Designing a helical binder for the sheet face of a tail protein

The target is a tail protein known from metagenomic sequence, and the chain used here may be only one domain of it. The site is a surface made mostly of neighboring strands. Its middle is greasy, lined with isoleucine, valine and methionine, while charged residues of both signs stand around it. A binder must therefore cover an oily surface without stranding polar groups on it, and must also answer the charges at the rim. The binder is a minibinder of 63 residues, two helices joined by a short loop. Every structure described here was modelled, and each score is a computed estimate of how well the interface holds, not a laboratory measurement.

Target sequence: MASALNTEKIFSKIAIAMYDHDPGATTAIICSGDGGTTKNYVDMLSYGRFGVEAMLSVIGSSSGMTLLEIVACAATNFSSVVVVKTTGTIAADAVGDYAVLECTAEEIAQLATDNSAALRYAAARITCSNAGDECVVTYILAEPRFAYSGLTATTISA
Starting binder sequence: SRRRLRRLVMILAFLRSLKMALEFAREETDDGEDRRVIRDMLRVVERAIEVARAIVEEEKRRQ

Computed backbone of the complex, before any changes:
């Protein structure tokens, strides 16, 4: 029963989601195409690893992305967050400039303990220096917690 | 032309996200042959990123 190749694991274990981030503000805004109203987030009970890339796609006047964060929250409204990772202040001032962060579910679990909070959801939070700035934000998810448990074949119903 | 630049940036962002996804896959993979396949895919993606970056820079100069 030796599996010579385990390529199914590669593609069935990674998820990618791409979003337009259009904050319409200079405050920190959860990844959103509509100024923070519809928040794009991930359920970290389902994945063990979360990567974020934010790339500046539109520049307002003489400005750009100044901060990228991964934040976690107990709820999907992200009203009370814990910062998981941060770039600190950056100057992504040209179209195509980008920042990346990554975290693990274990890091979020430790922060949940440290903050006495149930931190289930995570998202990118981005600060731009001009309301006209826009980014392309990509979430990469890996190490699914509920991955298919058998590496031996399972019959797909048909 | 601003629409073209936005589209090119989207392509570049996608290629970079694919690079990160492959890096995550490499970290999850123990099999030597599978790791070699991922390495080869990364080489191709990294080359595509270099090309896309150059195209974005040229388009920026035309703006």
């Amino acid at each position: 029963m030796a599996s010579a190749l385990n390529t199914e694991k590669i593609f069935s274990k990674i998820a990618i989601a791409m979003y337009d981030h259009d904050p319409g503000a200079t405050t920190a805004i959860i990844c959103s195409g509509d100024g923070g109203t519809t928040k794009n987030y991930v359920d970290m009970l389902s994945y063990g690893r979360f990567g974020v890339e934010a790339m500046l796609s539109v520049i307002g006047s003489s400005s750009g992305m100044t901060l990228l964060e991964i934040v976690a929250c107990a709820a999907t409204n992200f009203s009370s967050v814990v910062v998981v990772k941060t770039t600190g202040t950056i100057a992504a001032d040209a179209v195509g400039d980008y920042a990346v962060l990554e975290c693990t579910a274990e890091e979020i679990a430790q922060l949940a303990t440290d903050n006495s909070a149930a931190l289930r959801y995570a998202a990118a939070r981005i600060t731009c220096s001009n309301a006209g700035d826009e980014c392309v934000v990509t979430y990469i998810l890996a190490e699914p917690r509920f991955a298919y448990s058998g590496l031996t074949a399972t019959t797909i119903s048909a | 032309s601003r629409r073209r630049l936005r589209r090119l940036v989207m392509i570049l962002a996608f290629l970079r996200s694919l690079k990160m996804a492959l890096e995550f896959a490499r970290e999850e993979t123990d099999d030597g042959e599978d790791r070699r396949v991922i390495r080869d895919m990364l080489r191709v993606v990294e080359r595509a990123i270099e090309v896309a970056r150059a195209i974005v820079e040229e388009e920026k100069r035309r703006q």

In the starting design, helix 1 did most of the work. Binder residues Val9, Leu12, Ala13, Phe14, Met20, Ala21 and Phe24 lay against the target's strands, where Ile14, Ile16, Met18, Met55, Val100, Val136 and Ile140 supply much of the greasy surface. Around them, binder Arg6 paired with target Glu134, Arg16 with Glu53, and Glu27 with Arg49. Helix 2 added little: Ile38 touched target Ile10, and Lys60 hydrogen-bonded to the backbone of Val95. Each variant below was built on the working design, meaning the best-scoring one so far, and replaced it only if it scored higher.

The variant Arg6His/Asp31Phe scored below the working design. Arg6, near the start of helix 1, had formed a salt bridge with target Glu134, while Asp31, in the loop, had no steady contact. The model did not place either new side chain reliably. Histidine is mostly uncharged at neutral pH, so a weaker answer to Glu134 may have contributed, but the exposed phenylalanine changed at the same time and the two effects cannot be separated.

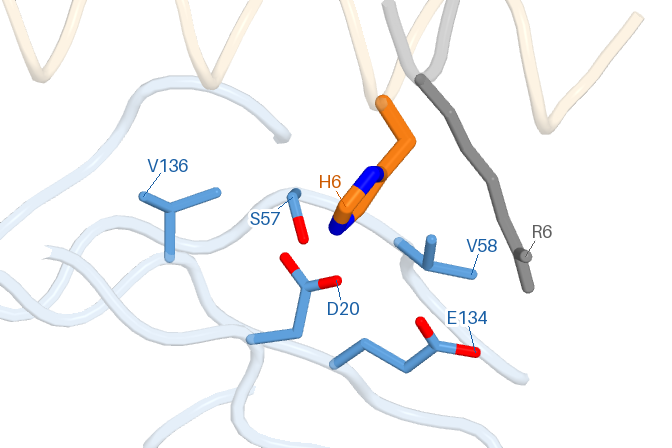
Arg6His in orange over the old arginine in gray, with target residues Asp20, Ser57, Val58, Glu134 and Val136 in blue. In every panel, a dashed line is a polar contact in that particular model; the text follows the consensus of the predictions, so the two can differ.

Arg6Thr/Glu28Trp came out level with the working design. Thr6 made no steady contact, so the salt bridge to target Glu134 was gone. Glu28, near the end of helix 1, had hydrogen-bonded to the backbone of target Glu143 while its own negative charge sat close to that residue's. Trp28 instead lay against target Lys13 and Glu143. The new aromatic contact may have offset the lost salt bridge, though the pair was never split.

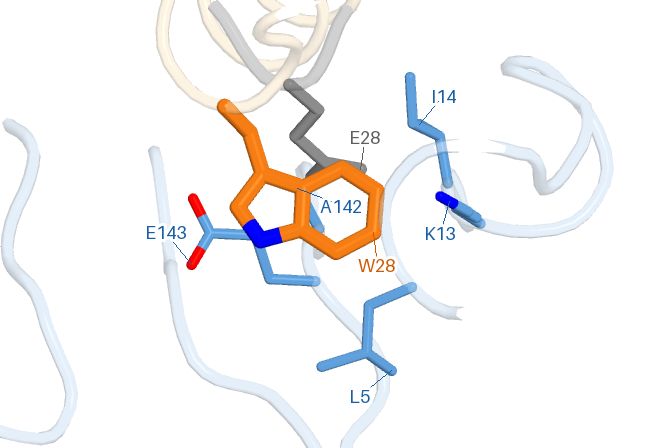
Glu28Trp, with target residues Leu5, Lys13, Ile14, Ala142 and Glu143.

With Phe14Trp/Glu28Arg, the score fell below that of the working design. Phe14, midway along helix 1, had rested on target Met18, and Glu28 had touched Glu143 as before. Neither replacement was positioned with confidence, so the contacts do not say which mutation did the harm. An arginine at 28 could in principle attract Glu143, but nothing reliable shows that it did.

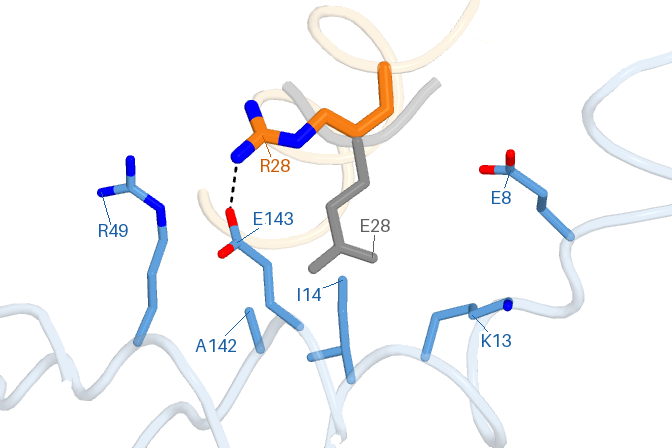
Glu28Arg, with target residues Glu8, Lys13, Ile14, Arg49, Ala142 and Glu143.

Phe24Pro scored far below the working design. Phe24 sits toward the end of helix 1, and its ring had covered target Arg49, Gly51, Glu102, Ile140 and Ala142, one of the broadest sets of contacts in the interface. Proline is smaller, lacks the aromatic ring and tends to break helices. Loss of both the ring and the helix's regularity is the likely reason, although the variant's pose was too uncertain to show what replaced those contacts.

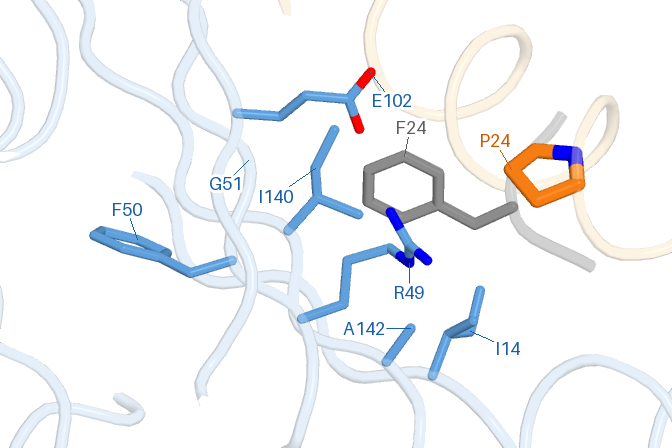
Phe24Pro, with target residues Ile14, Arg49, Phe50, Gly51, Glu102, Ile140 and Ala142.

The double variant Phe14Val/Ala21Phe also landed far below the working design. Phe14 had touched target Met18; Ala21, one of the small residues on the buried side of helix 1, had lain against Ile14 and Ile16. The first mutation removed bulk and the second added it. A large ring where only a methyl group had fitted may have crowded the strands, but the model gave no dependable placement, and the blame could fall on either position.

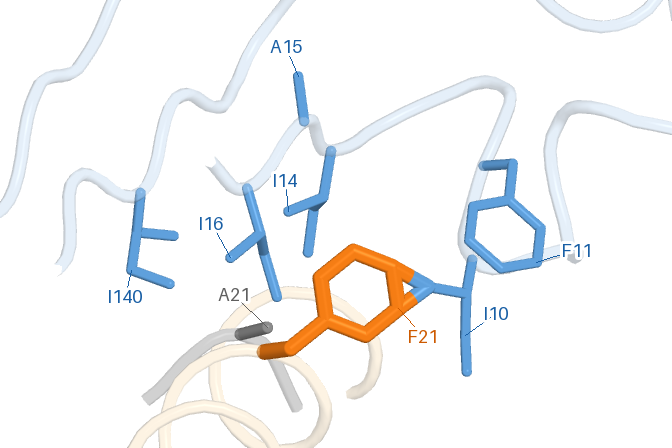
Ala21Phe, with target residues Ile10, Phe11, Ile14, Ala15, Ile16 and Ile140.

Met20Tyr/Lys60Met scored below the working design. Met20, in the center of helix 1, had lain against target Gly51, Val100 and Ile140. Tyr20 kept Ile140 and gained a hydrogen bond to Glu53, but gave up Gly51 and Val100. On helix 2, Met60 still touched Val95 but lost the hydrogen bond that Lys60 had made to its backbone. Binder Phe24 also lost its contacts with Arg49 and Gly51. One new polar contact probably did not repay these losses, which the two mutations may share.

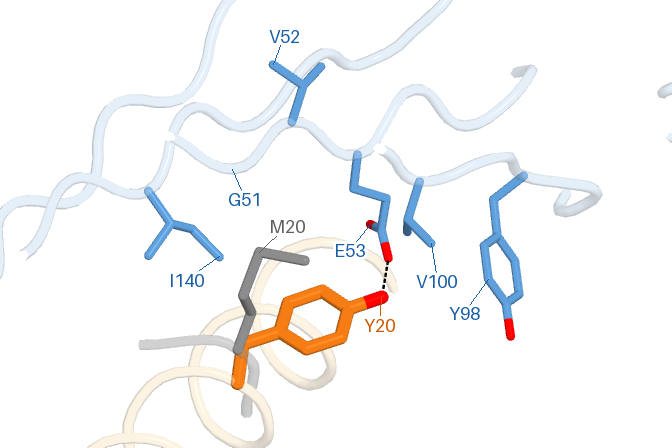
Met20Tyr, with target residues Gly51, Val52, Glu53, Tyr98, Val100 and Ile140.

Arg2Val/Leu12Ala was another variant that scored below the working design. Arg2, at the very start of helix 1, had only grazed target Val58, whereas Leu12 had rested on Met55. Alanine offers much less greasy surface than leucine, so a thinner cover over Met55 is a reasonable suspect. Still, the new contacts could not be read with confidence, and Arg2Val was not tested alone.

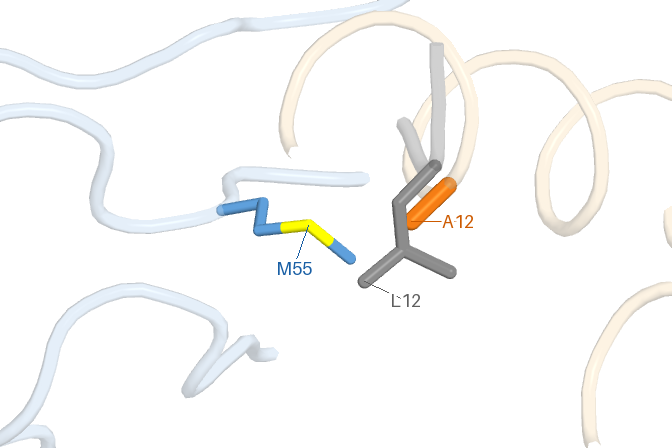
Leu12Ala, with target residue Met55.

Arg16Ala, a single mutation, scored far below the working design. Arg16 had served several purposes from the middle of helix 1: a salt bridge with target Glu53, a hydrogen bond to Tyr98, and contact along its length with Glu53, Met55 and Tyr98. Alanine can supply neither the charge nor the reach. The size of the drop suggests that this arginine was a main anchor, even though the variant's own pose was unclear.

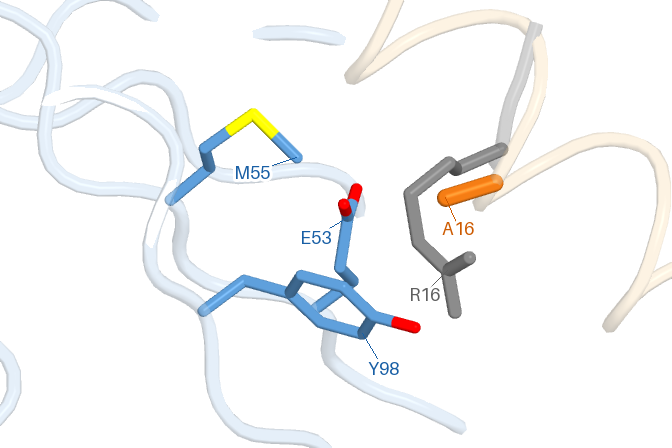
Arg16Ala, with target residues Glu53, Met55 and Tyr98.

Phe14Trp, now made alone, scored below the working design. The position faces target Met18, which phenylalanine had covered. Tryptophan is also aromatic but larger, and its extra bulk may not have fitted. The pose was not clear enough to confirm that. The result does show that this mutation was enough to lower the score without any change at 28.

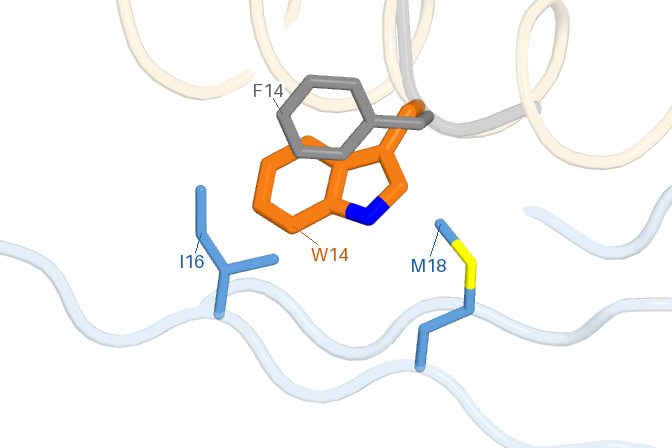
Phe14Trp, with target residues Ile16 and Met18.

The variant Ser17Lys/Ala25Arg fell far below the working design. Both positions lie on the target-facing side of helix 1, where Ser17 had touched target Thr138 and Ala25 had touched Ile10. Two small side chains thus became long, positively charged ones. Burying charge against a largely uncharged surface is costly, which fits the drop, but no contacts could be assigned reliably and neither mutation was isolated.

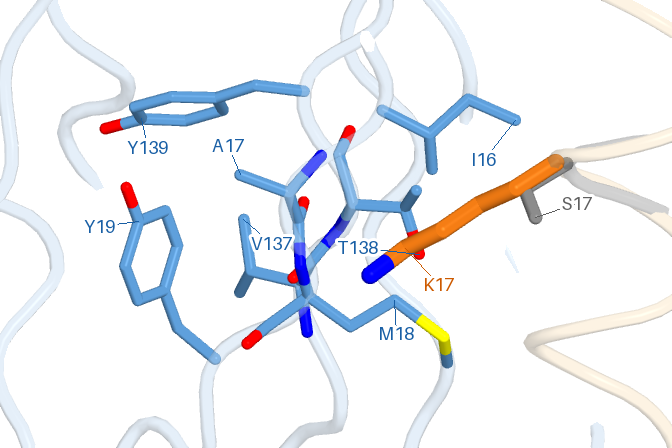
Ser17Lys, the variant laid onto the earlier design's pose, with target residues Ile16, Ala17, Met18, Tyr19, Val137, Thr138 and Tyr139.

Glu28Lys scored level with the working design. Reversing the charge turned an unfavorable neighbor, target Glu143, into a salt-bridge partner, but it also brought Lys28 close to the positive Arg49. The whole pose shifted: binder Phe24 gained Ile14 and Glu143, while Met20 exchanged Gly51 for Glu53 and Ser17 lost Thr138. Gains and losses seem to have roughly canceled.

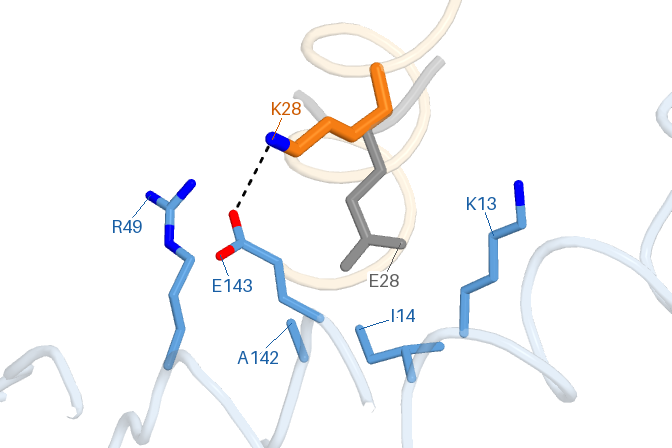
Glu28Lys, with target residues Lys13, Ile14, Arg49, Ala142 and Glu143.

Ala21Gly scored far above the working design and became the new one. Ala21 had lain against target Ile14 and Ile16; Gly21, with no side chain, made only slight contact with Ile14 and Ile140. Elsewhere, binder Met41 on helix 2 gained target Phe11, and Arg16 lost Met55. These changes alone do not account for so large a gain. One inference is that the strands left little room here, so that removing even a methyl group helped, despite glycine's tendency to loosen a helix.

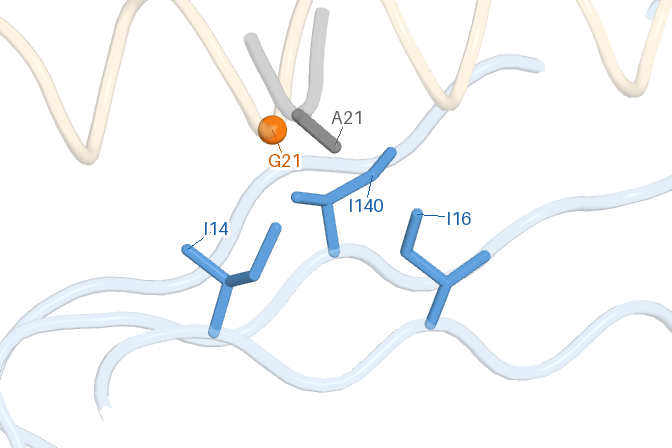
Ala21Gly, with target residues Ile14, Ile16 and Ile140.

On this new background, Arg6Met/Leu12Thr scored far below the working design. Arg6 had touched target Val58 and bridged Glu134, and Leu12 had rested on Met55. Methionine cannot pair with a negative charge, and threonine is smaller and more polar than leucine. Either loss could have hurt. They were made together and the resulting pose was not trustworthy, so the shares remain unknown.

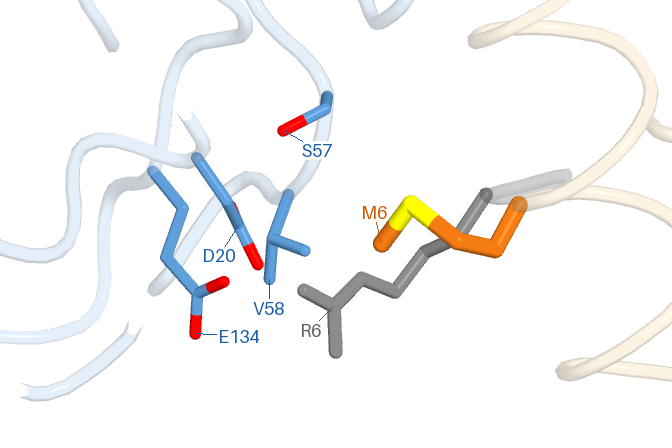
Arg6Met, with target residues Asp20, Ser57, Val58 and Glu134.

Met10Trp/Glu28Ala scored above the working design and replaced it. Met10, in the first half of helix 1, had brushed target Met18 and Val136. Trp10 settled firmly against both and also reached Tyr19 and Asp20. Ala28 made no steady contact, giving up the hydrogen bond to the backbone of Glu143 along with the nearby like charge. The broad aromatic surface of Trp10 is the likelier source of the gain, but the pair was not separated.

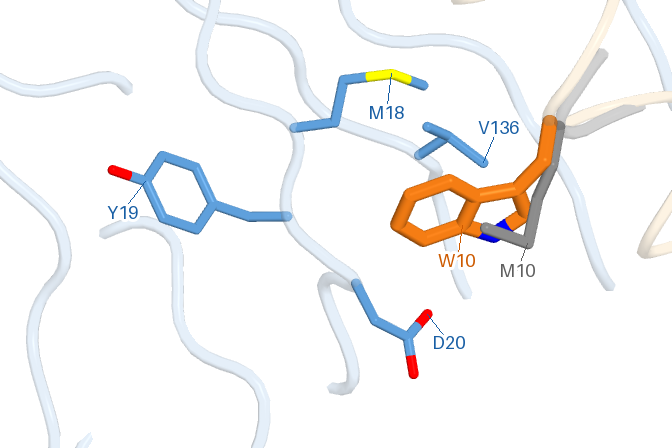
Met10Trp, with target residues Met18, Tyr19, Asp20 and Val136.

Ser17Gly/Lys19Met also scored above the working design, and it was carried forward. Ser17 had lain against target Thr138 and Ile140; Gly17 only skimmed Ile16, Thr138 and Ile140. Residue 19 had no steady contact before or after. The contacts therefore do not explain the gain. Less crowding at 17 is possible, but Lys19Met may have mattered in a way the interface does not show.

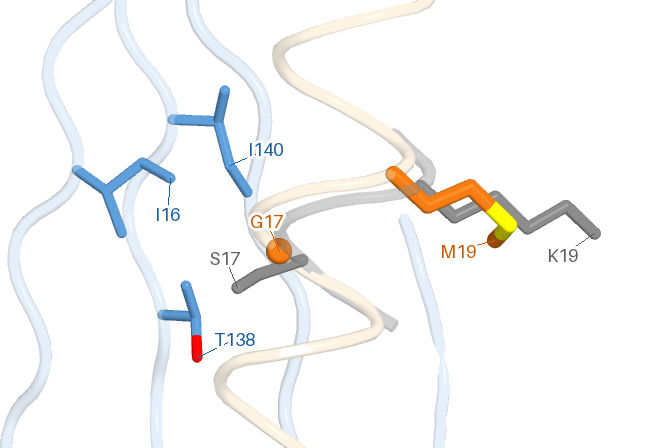
Ser17Gly/Lys19Met, with target residues Ile16, Thr138 and Ile140.

Arg6Lys left the score level with the working design, which was kept. Lys6 preserved the salt bridge to target Glu134 but lost the contact that Arg6 had made with Val58. Since both side chains are long and positive, the shared charge probably explains why so little changed.

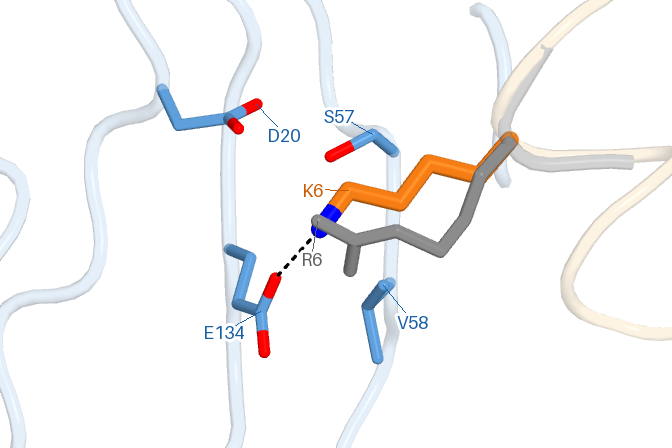
Arg6Lys, with target residues Asp20, Ser57, Val58 and Glu134.

Gly21Trp/Ala28Leu scored far below the working design. On paper it looked richer: Trp21 touched target Ile10, Phe11 and Ile14 and hydrogen-bonded to the backbone of Ile14, while Leu28 reached Lys13 and Ile14. Yet binder Leu18 lost Ile16, and Met20 lost Gly51 and Val100. The bulky ring probably displaced its neighbors, though Leu28 may have played a part. New contacts are no gain if they cost better ones.

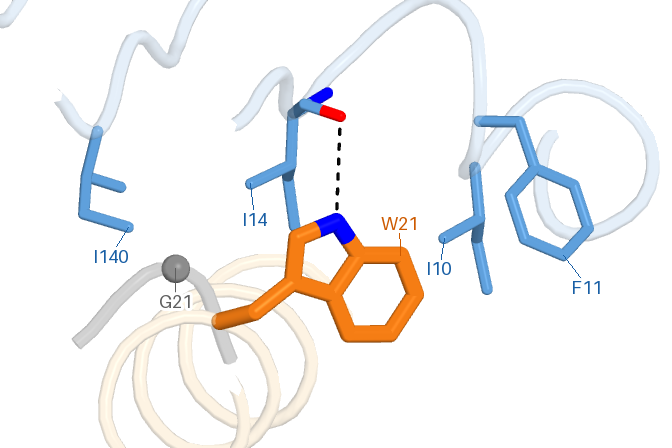
Gly21Trp, with target residues Ile10, Phe11, Ile14 and Ile140.

Met20Ile scored level with the working design, so the methionine stayed. Ile20 kept target Val100 and Ile140 and lost only Gly51. Both side chains are greasy and of similar size, which probably suits this part of the surface equally well.

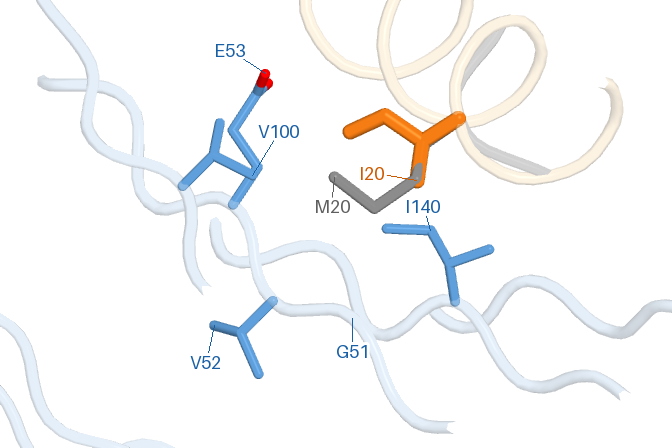
Met20Ile, with target residues Gly51, Val52, Glu53, Val100 and Ile140.

The best design overall was the one carrying Met10Trp/Ser17Gly/Lys19Met/Ala21Gly/Glu28Ala, which scored far above the starting design.

Final binder sequence: SRRRLRRLVWILAFLRGLMMGLEFAREATDDGEDRRVIRDMLRVVERAIEVARAIVEEEKRRQ

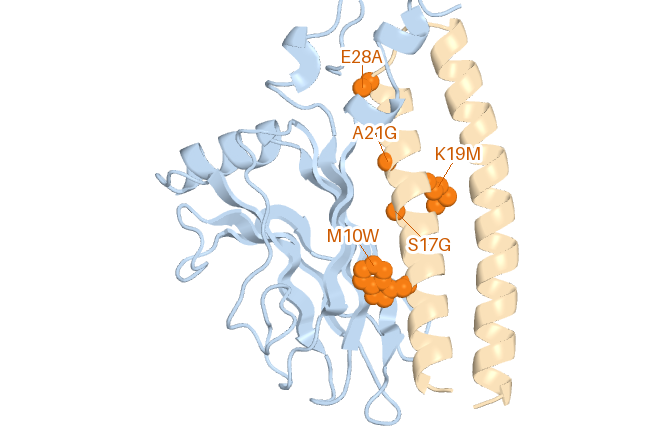
The whole final complex, with the target in pale blue, the binder in pale orange, and the side chains that differ from the start as orange spheres.

What, then, do the predictions favor against this target? First, a greasy face on helix 1. Position 24 wants the broad ring of phenylalanine over target Gly51, Glu102 and Ile140, and not proline. Position 14 favors phenylalanine against Met18, since tryptophan alone scored lower. Position 20 accepts methionine or isoleucine near Val100 and Ile140; tyrosine did worse, though alongside a change at 60. Leucine at 12 looks useful over Met55, but both of its replacements came with a second mutation. Tryptophan at 10 is a promising cover for Met18 and Val136, with the same reservation.

Second, charge in the right places. Arginine at 16, facing Glu53 and Tyr98, has the clearest support. At 6, arginine and lysine served equally well opposite Glu134; threonine also held level, but only with a tryptophan added at 28, so the need for positive charge there is likely, not settled. Position 28 is forgiving: lysine alone changed nothing, and alanine appeared in a variant that gained.

Third, small residues where the helix meets the strands. Glycine at 21 brought a large gain by itself, and both variants with a big aromatic there scored far lower, each with a partner mutation. Glycine at 17 may help for a similar reason, while long charged side chains at 17 and 25 are best avoided. The predictions reward a close fit over sheer bulk; whether any of these designs truly binds remains to be tested.